# Fitting a minibinder to a dienelactone hydrolase domain

The binder covers a stretch of β-strand, with its flanking helices and loops, on a dienelactone hydrolase domain-containing protein from Pentapetalae.

Target: MAVEFAKPVIHGLQEKGISKIGAAGLCWGAKVVVELAKDADIQVAALLHPTFVTLDDIKGVKVPVVILGAEFDKISPPELVKQFEAALQAKPEVDHFVKMFPGVSHGWTVRYRDEDVTAVKSAQEAHQDLVDWFGKCLQTAHSAL

Starting binder, 63 residues: RRKSFFPPSDFRIDDDDGRRFYIRVGEVESPNNVPLLVIWLRVVDDDDGDDDVDILIFVPKNR

This is the structural model for those sequences.
Amino acid sequence: MAVEFAKPVIHGLQEKGISKIGAAGLCWGAKVVVELAKDADIQVAALLHPTFVTLDDIKGVKVPVVILGAEFDKISPPELVKQFEAALQAKPEVDHFVKMFPGVSHGWTVRYRDEDVTAVKSAQEAHQDLVDWFGKCLQTAHSAL
Amino acid sequence: RRKSFFPPSDFRIDDDDGRRFYIRVGEVESPNNVPLLVIWLRVVDDDDGDDDVDILIFVPKNR
């Protein structure tokens, strides 16, 4: 379903000559993004507090991927995220980074209460981690264009 | 409320199933001063927002 809406945007960018495209998926968006990463429709991926992402999905990822997980996530709990990391460690061709955020729950990067100082700080940190990841992986300094 | 890197944009598409699609476009700067264009795609399926699909697309701004 949501892949039907993300692919036209990606393909439109490619038609404009943009060859370095990264995507981050949050919650259910992570399933969309992991499917794109398996098909290599994008060049860099990020999965945040993923929903519906399976170990088999991770084993199929073909591009650099970061996974940001929440300590209190009942959908993708730390033990599942640790399995994702182990699967990526077995794939030397795929650059990866897996980080667990203490004190936060599923969805913290898009929904958090202002009075929850830990959640606010963790959401800001995750947003910075995404910018750092994509800035690093999408850098075009040597490509001249 | 939340903090966001993304400036608001108001492009919205409704389909026959009651889903709402939002597109936001913004810019962020990486630590190495590499500007990135960010396109936020959001699909809202119900009132509580827990089933939202959020996808961010990042591209280098230099063309």

All structures and binding changes here are computed, and none is confirmed by measurement. Each design is made from, and compared with, the best design so far. Target residues are labelled as such; all others are the binder's.

## The paired strand and its neighbours

What does K3→L/D50→W/I57→V do?

Prediction: Affinity stays about level, so the starting design remains. In the loops, L3 gains contact with target V110 and H127, and W50 with target I75. On strand 4, which pairs with the target's strand, shortening I57 trades target V9 for I10.

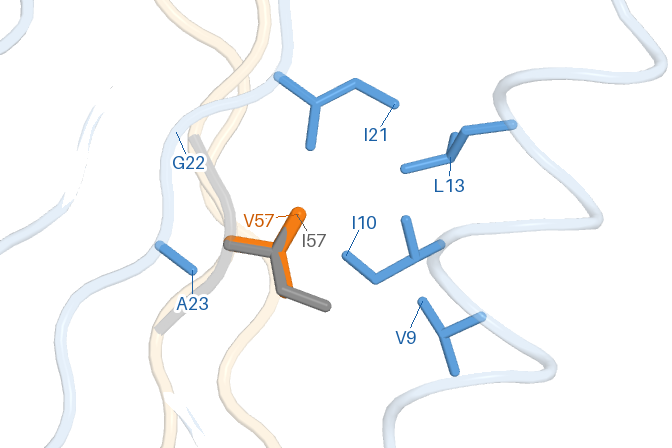
I57→V near target V9 and I10, with the old side chain gray, the new one orange and target residues blue. Here and below, any dashes link polar atoms that lie close in one sampled model; the text follows the consensus of the predictions, so the two can differ.

How does N32→Y/L56→M fare?

Prediction: Binding is expected to change little, and neither substitution is kept. Loop residue Y32 spreads over target D132, G135, K136 and Q139. M56 retains the backbone hydrogen bond to target A24, while its packing shifts there from target L26.

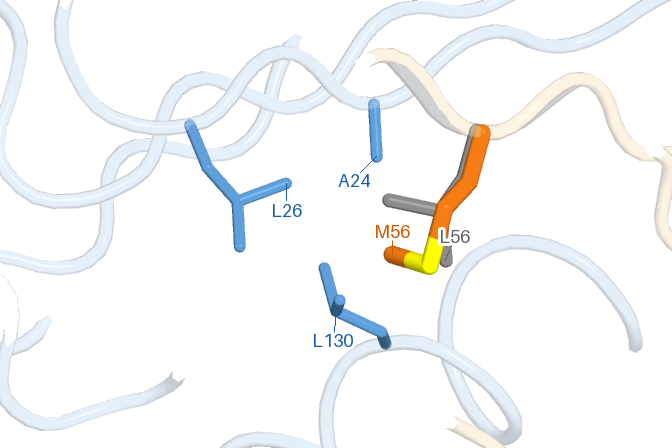
L56→M beside target A24, L26 and L130.

What follows from R19→M/L41→V/V53→F?

Prediction: Modelled affinity holds steady, and the start stays. The shorter V41 on strand 3 loses target A6 and V9, while F53 on strand 4 adds target G29, so the effects may cancel. M19 gives up only a marginal contact.

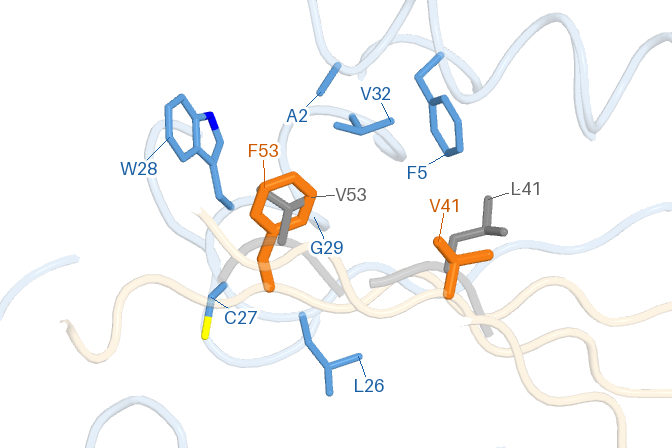
V53→F and L41→V near target A2, F5, W28 and G29.

## The acidic helix and surrounding loops

What happens with R2→P/P31→R?

Prediction: Predicted affinity increases, and both loop substitutions carry forward. Where P31 merely rests against target D132, R31 forms salt bridges with target D129 and D132, adds a backbone hydrogen bond and reaches target Q128. Matching this acidic patch probably helps, though P2, which has no steady contact, may also contribute.

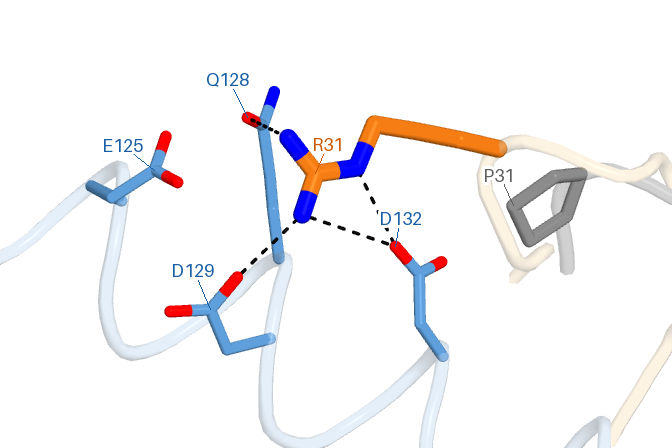
P31→R facing target E125, Q128, D129 and D132.

And R31→Y/L41→W?

Prediction: This pair is predicted to weaken binding and is dropped. Tyrosine still touches target D132 but cannot form the salt bridges. The bulky W41 exchanges target V9 for F5, while F21, I39 and I57 lose contacts on that helix, suggesting crowding.

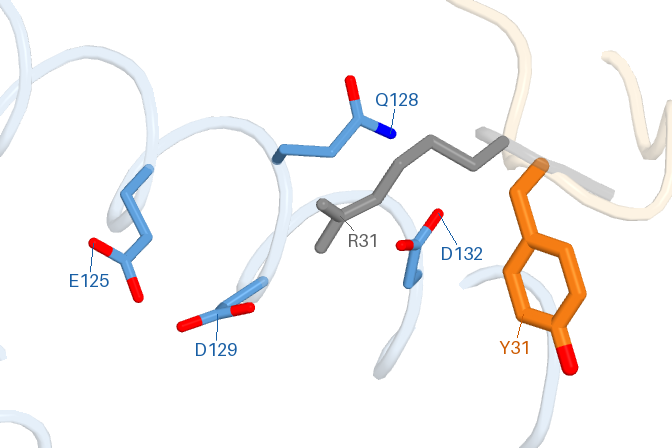
R31→Y facing target D129 and D132.

Does F6→R/R63→Q change binding?

Prediction: No clear change is computed, and neither is kept. Both loop positions previously lack steady contacts. R6 now hydrogen-bonds to the backbone of target V110 and Y112 and pairs with target D114, while Q63 meets target I18. These added contacts leave the flat result unexplained.

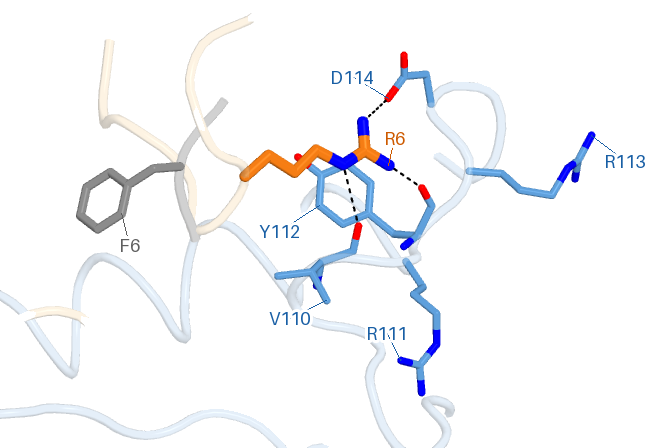
F6→R near target V110, Y112 and D114, with the old binder overlaid on the new pose.

What comes of K3→N/D51→R/V59→R/R63→Q?

Prediction: A predicted gain makes this the best design so far. Q63 again finds target I18, and position 51 stays against target W28. Yet N3 loses lysine's salt bridge to target D114, and R59 keeps target I18 but loses I21. The contacts offer no clear cause.

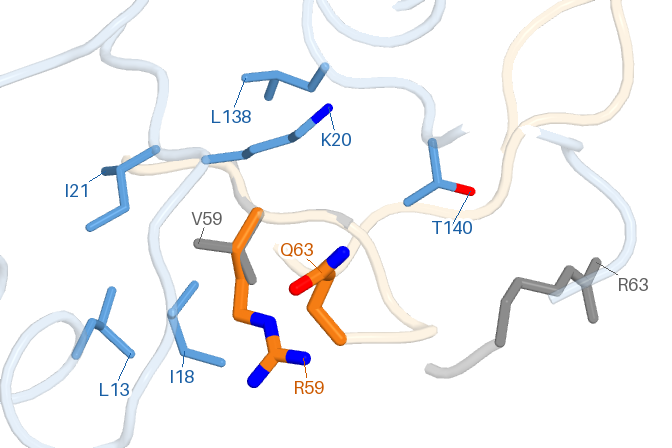
V59→R and R63→Q near target I18, K20 and I21.

## The hydrophobic helix face and nearby loop

What does L36→Y/L56→I do?

Prediction: Predicted affinity falls sharply, and both are discarded. Beforehand, L36 on strand 3 lies against target F134 and G135, and L56 bonds to the backbone of target A24. Afterwards, the binder cannot be placed reliably. Tyrosine's bulk or isoleucine's branching near the backbone might be responsible.

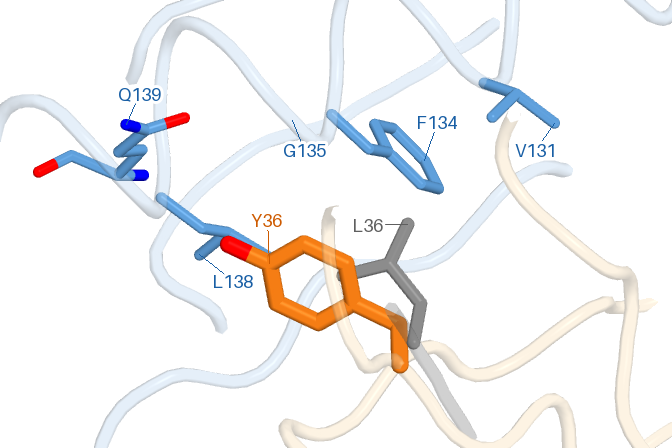
L36→Y near target F134 and G135.

How does F21→V/N32→G/R59→S/P60→L compare?

Prediction: Expected affinity is much the same, so nothing carries forward. V21 on strand 2 still meets target F5, and G32 stays free of the target. On strand 4, S59 loosens the contact with target I18, while L60 keeps target L138 and swaps K20 for Q139.

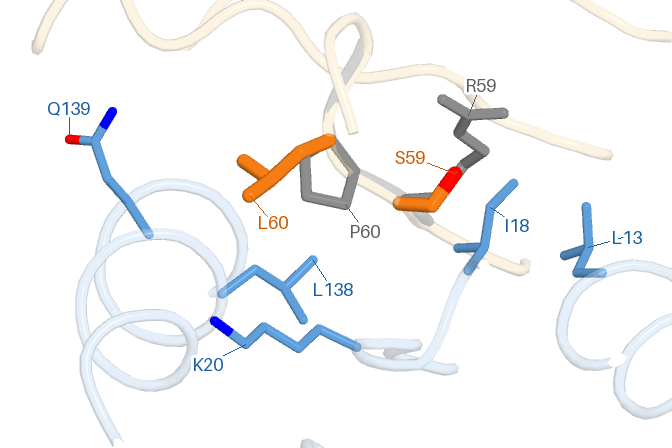
P60→L and R59→S near target I18, K20, L138 and Q139.

What about F6→R/G49→P/P60→L?

Prediction: Predicted affinity rises, and all three are kept. Where F6 only grazes target V110, R6 bonds to the backbone of target Y112 and complements the charge of target D114. L60 lies against target L138 and Q139. Both appeared earlier in neutral designs, so the gain may depend on their combination or on P49, which makes no steady contact but could stiffen its loop.

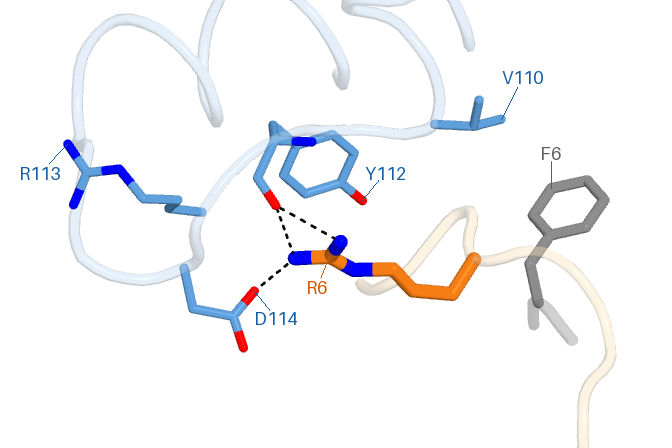
F6→R beside target V110, Y112 and D114.

## Along strand 4 to the tail

What results from P2→Y/N3→Q/D54→W/R59→V?

Prediction: The result is a predicted loss, and the set is dropped. W54 keeps the backbone bond to target L26 and reaches target V110, but P7 and W40 lose that valine, perhaps displaced by the large ring. V59 regains target I21, while Y2 and Q3 only skim the surface.

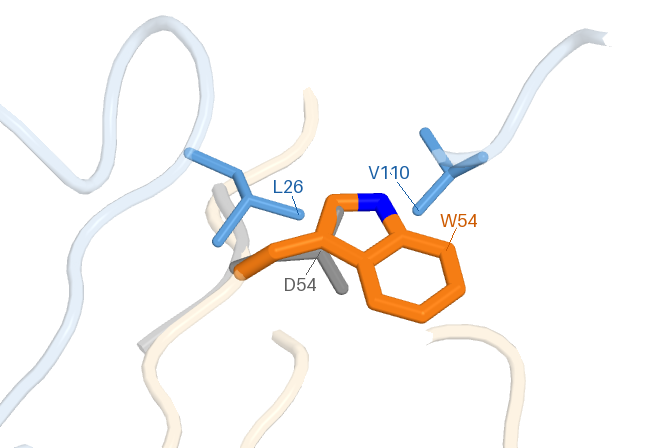
D54→W beside target L26 and V110.

How does D50→S/F58→W fare?

Prediction: Predicted affinity decreases, so neither stays. S50 preserves the backbone bond to target W28. W58 retains phenylalanine's contacts and adds packing against target G22, A23 and V131, but P7, W40 and L41 lose contacts elsewhere. The larger ring may shift the binder's seating.

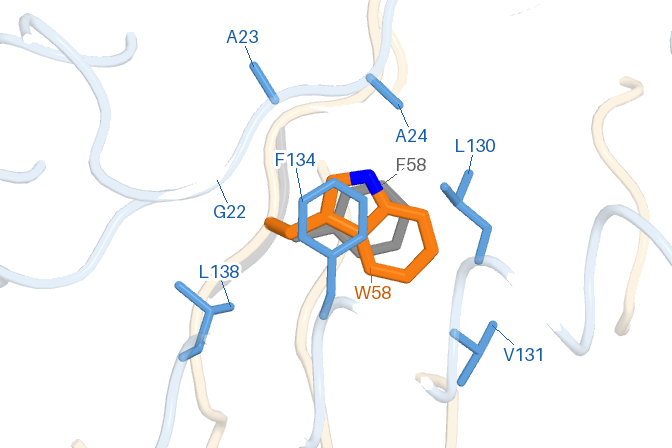
F58→W among target G22, A23, L130, V131 and F134.

What is the effect of R51→F/Q63→R?

Prediction: The pair is predicted to weaken binding and is set aside. Q63 sits against target I18 and K20, whereas R63 hardly reaches the former, possibly repelled by the lysine. F51 adds target M1, but its neighbour D50 loses the bond to target W28. Either substitution could be responsible.

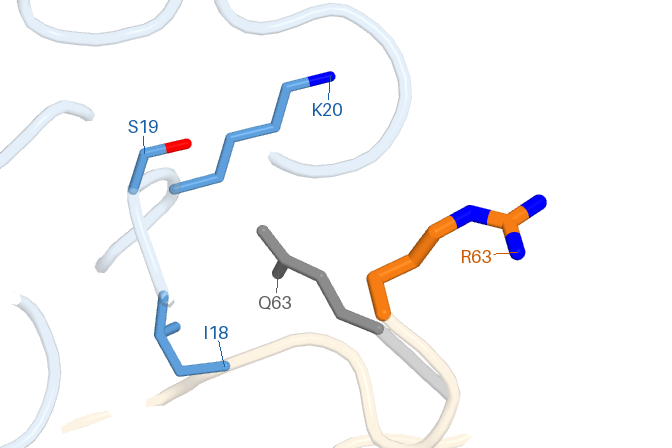
Q63→R near target I18, S19 and K20.

## The binder's N-terminal loop and sheet

What happens with F5→L/I55→V/L56→P?

Prediction: A large predicted loss rules these out. L5 still meets target H127 and L130 but loses a backbone bond to target Y112. V55 gives up isoleucine's firm contact with target A6 and V32. Although P56 retains a bond to target A24, proline lacks a backbone NH and may strain the strand.

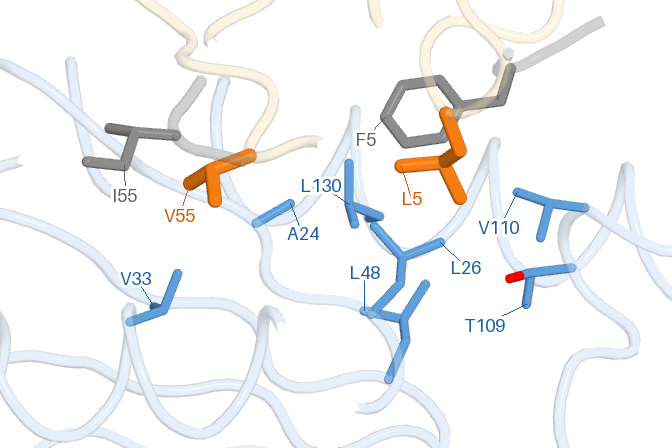
F5→L and I55→V near target A24, L26, T109 and L130, with the old binder overlaid on the new pose.

And R6→A/D54→G?

Prediction: Predicted affinity falls, and both are rejected. Alanine loses arginine's hydrogen bond to target Y112 and salt bridge to target D114. Glycine keeps the backbone bond to target L26 but has no side chain to lay against it. Both losses plausibly matter.

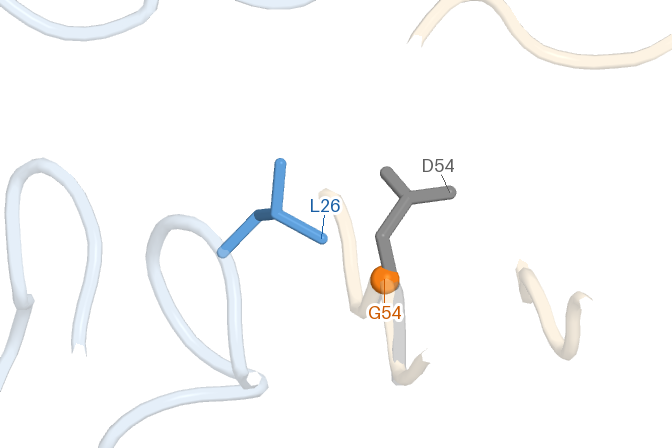
D54→G beside target L26.

What does F21→I/D52→P do?

Prediction: The pair is predicted to strengthen binding and carries forward. Direct contacts change little: I21 still meets target F5, and position 52 still brushes target W28. Elsewhere, R19 gains a salt bridge to target E4, and the binder's F5 and R6 engage target V110. The benefit may be indirect, through better seating or a stiffer loop.

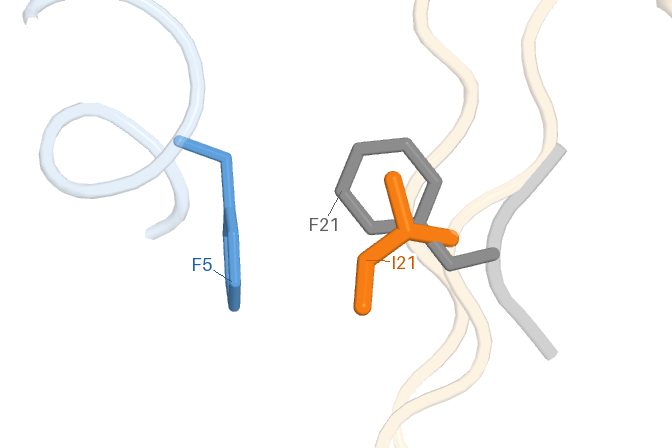
F21→I beside target F5.

How does F5→L/R6→S/G18→S/R59→V compare?

Prediction: Predicted affinity decreases, and none is kept. L5 holds target H127 but loses T109, V110 and L130, while S6 loses all of arginine's contacts. S18 makes no steady contact, and V59 regains target I21. A loosened N-terminal loop is the likeliest explanation.

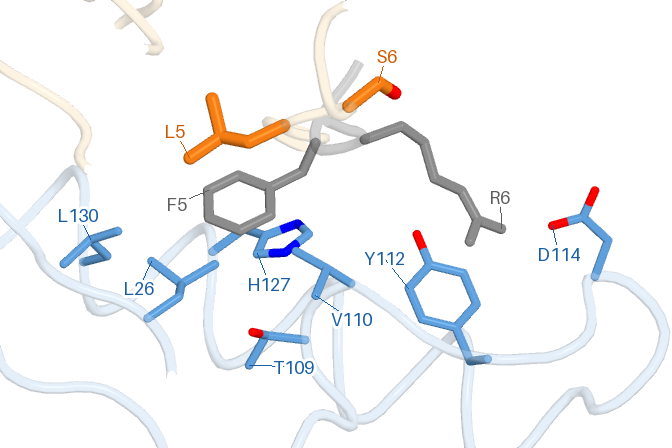
F5→L and R6→S near target V110, Y112, D114 and H127.

What follows from F5→V/L56→V/F58→W/L60→F?

Prediction: Predicted affinity falls steeply, leaving the best design so far unchanged. V56 and W58 keep their backbone bonds, and F60 keeps leucine's partners. V5 trades target V110 for L26 and L48. W58 adds target V131, while S30 loses that helix and R19 loses its salt bridge. The binder may be reseated, but the contacts do not explain so large a loss.

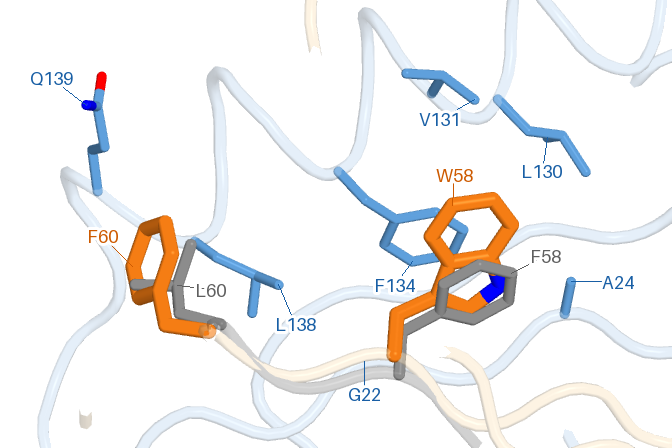
F58→W and L60→F near target V131, F134, L138 and Q139.

## The whole interface

The best design overall carries R2→P/K3→N/F6→R/F21→I/P31→R/G49→P/D51→R/D52→P/V59→R/P60→L/R63→Q. Its interface is confidently modelled, and its predicted binding is far stronger than the start's.

Final binder: RPNSFRPPSDFRIDDDDGRRIYIRVGEVESRNNVPLLVIWLRVVDDDDPDRPVDILIFRLKNQ

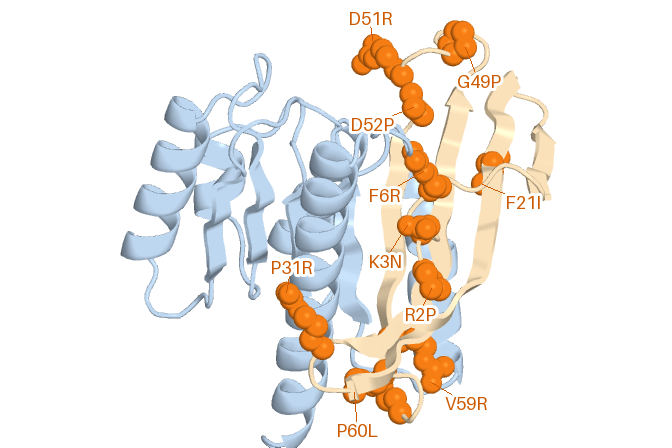
The final complex, with the target pale blue, the binder pale orange and side chains that differ from the start as orange spheres.

The predictions favor an intact strand 4, with the backbones of D54, L56 and F58 bonded to target L26, A24 and G22. Hydrophobic side chains flank this pairing: L41, I55 and I57 face the target's N-terminal helix, while L36, F58 and L60 cover target F134 and L138.

They also favor arginine at binder positions 31 and 6, facing the acidic helix and target D114 respectively, along with phenylalanine at 5 and glutamine at 63. Loop prolines at 2, 49 and 52 accompany predicted gains. Because substitutions come in groups, each preference is an inference.

The predictions disfavor removing those arginines, shrinking the binder's F5, or placing tryptophan at 41, 54 or 58. Position 56 tolerates methionine, but isoleucine, valine and proline each appear there in designs with large predicted losses, as does tyrosine at 36. Overall, they favor matched charges and side chains that fit without costing their neighbours contacts.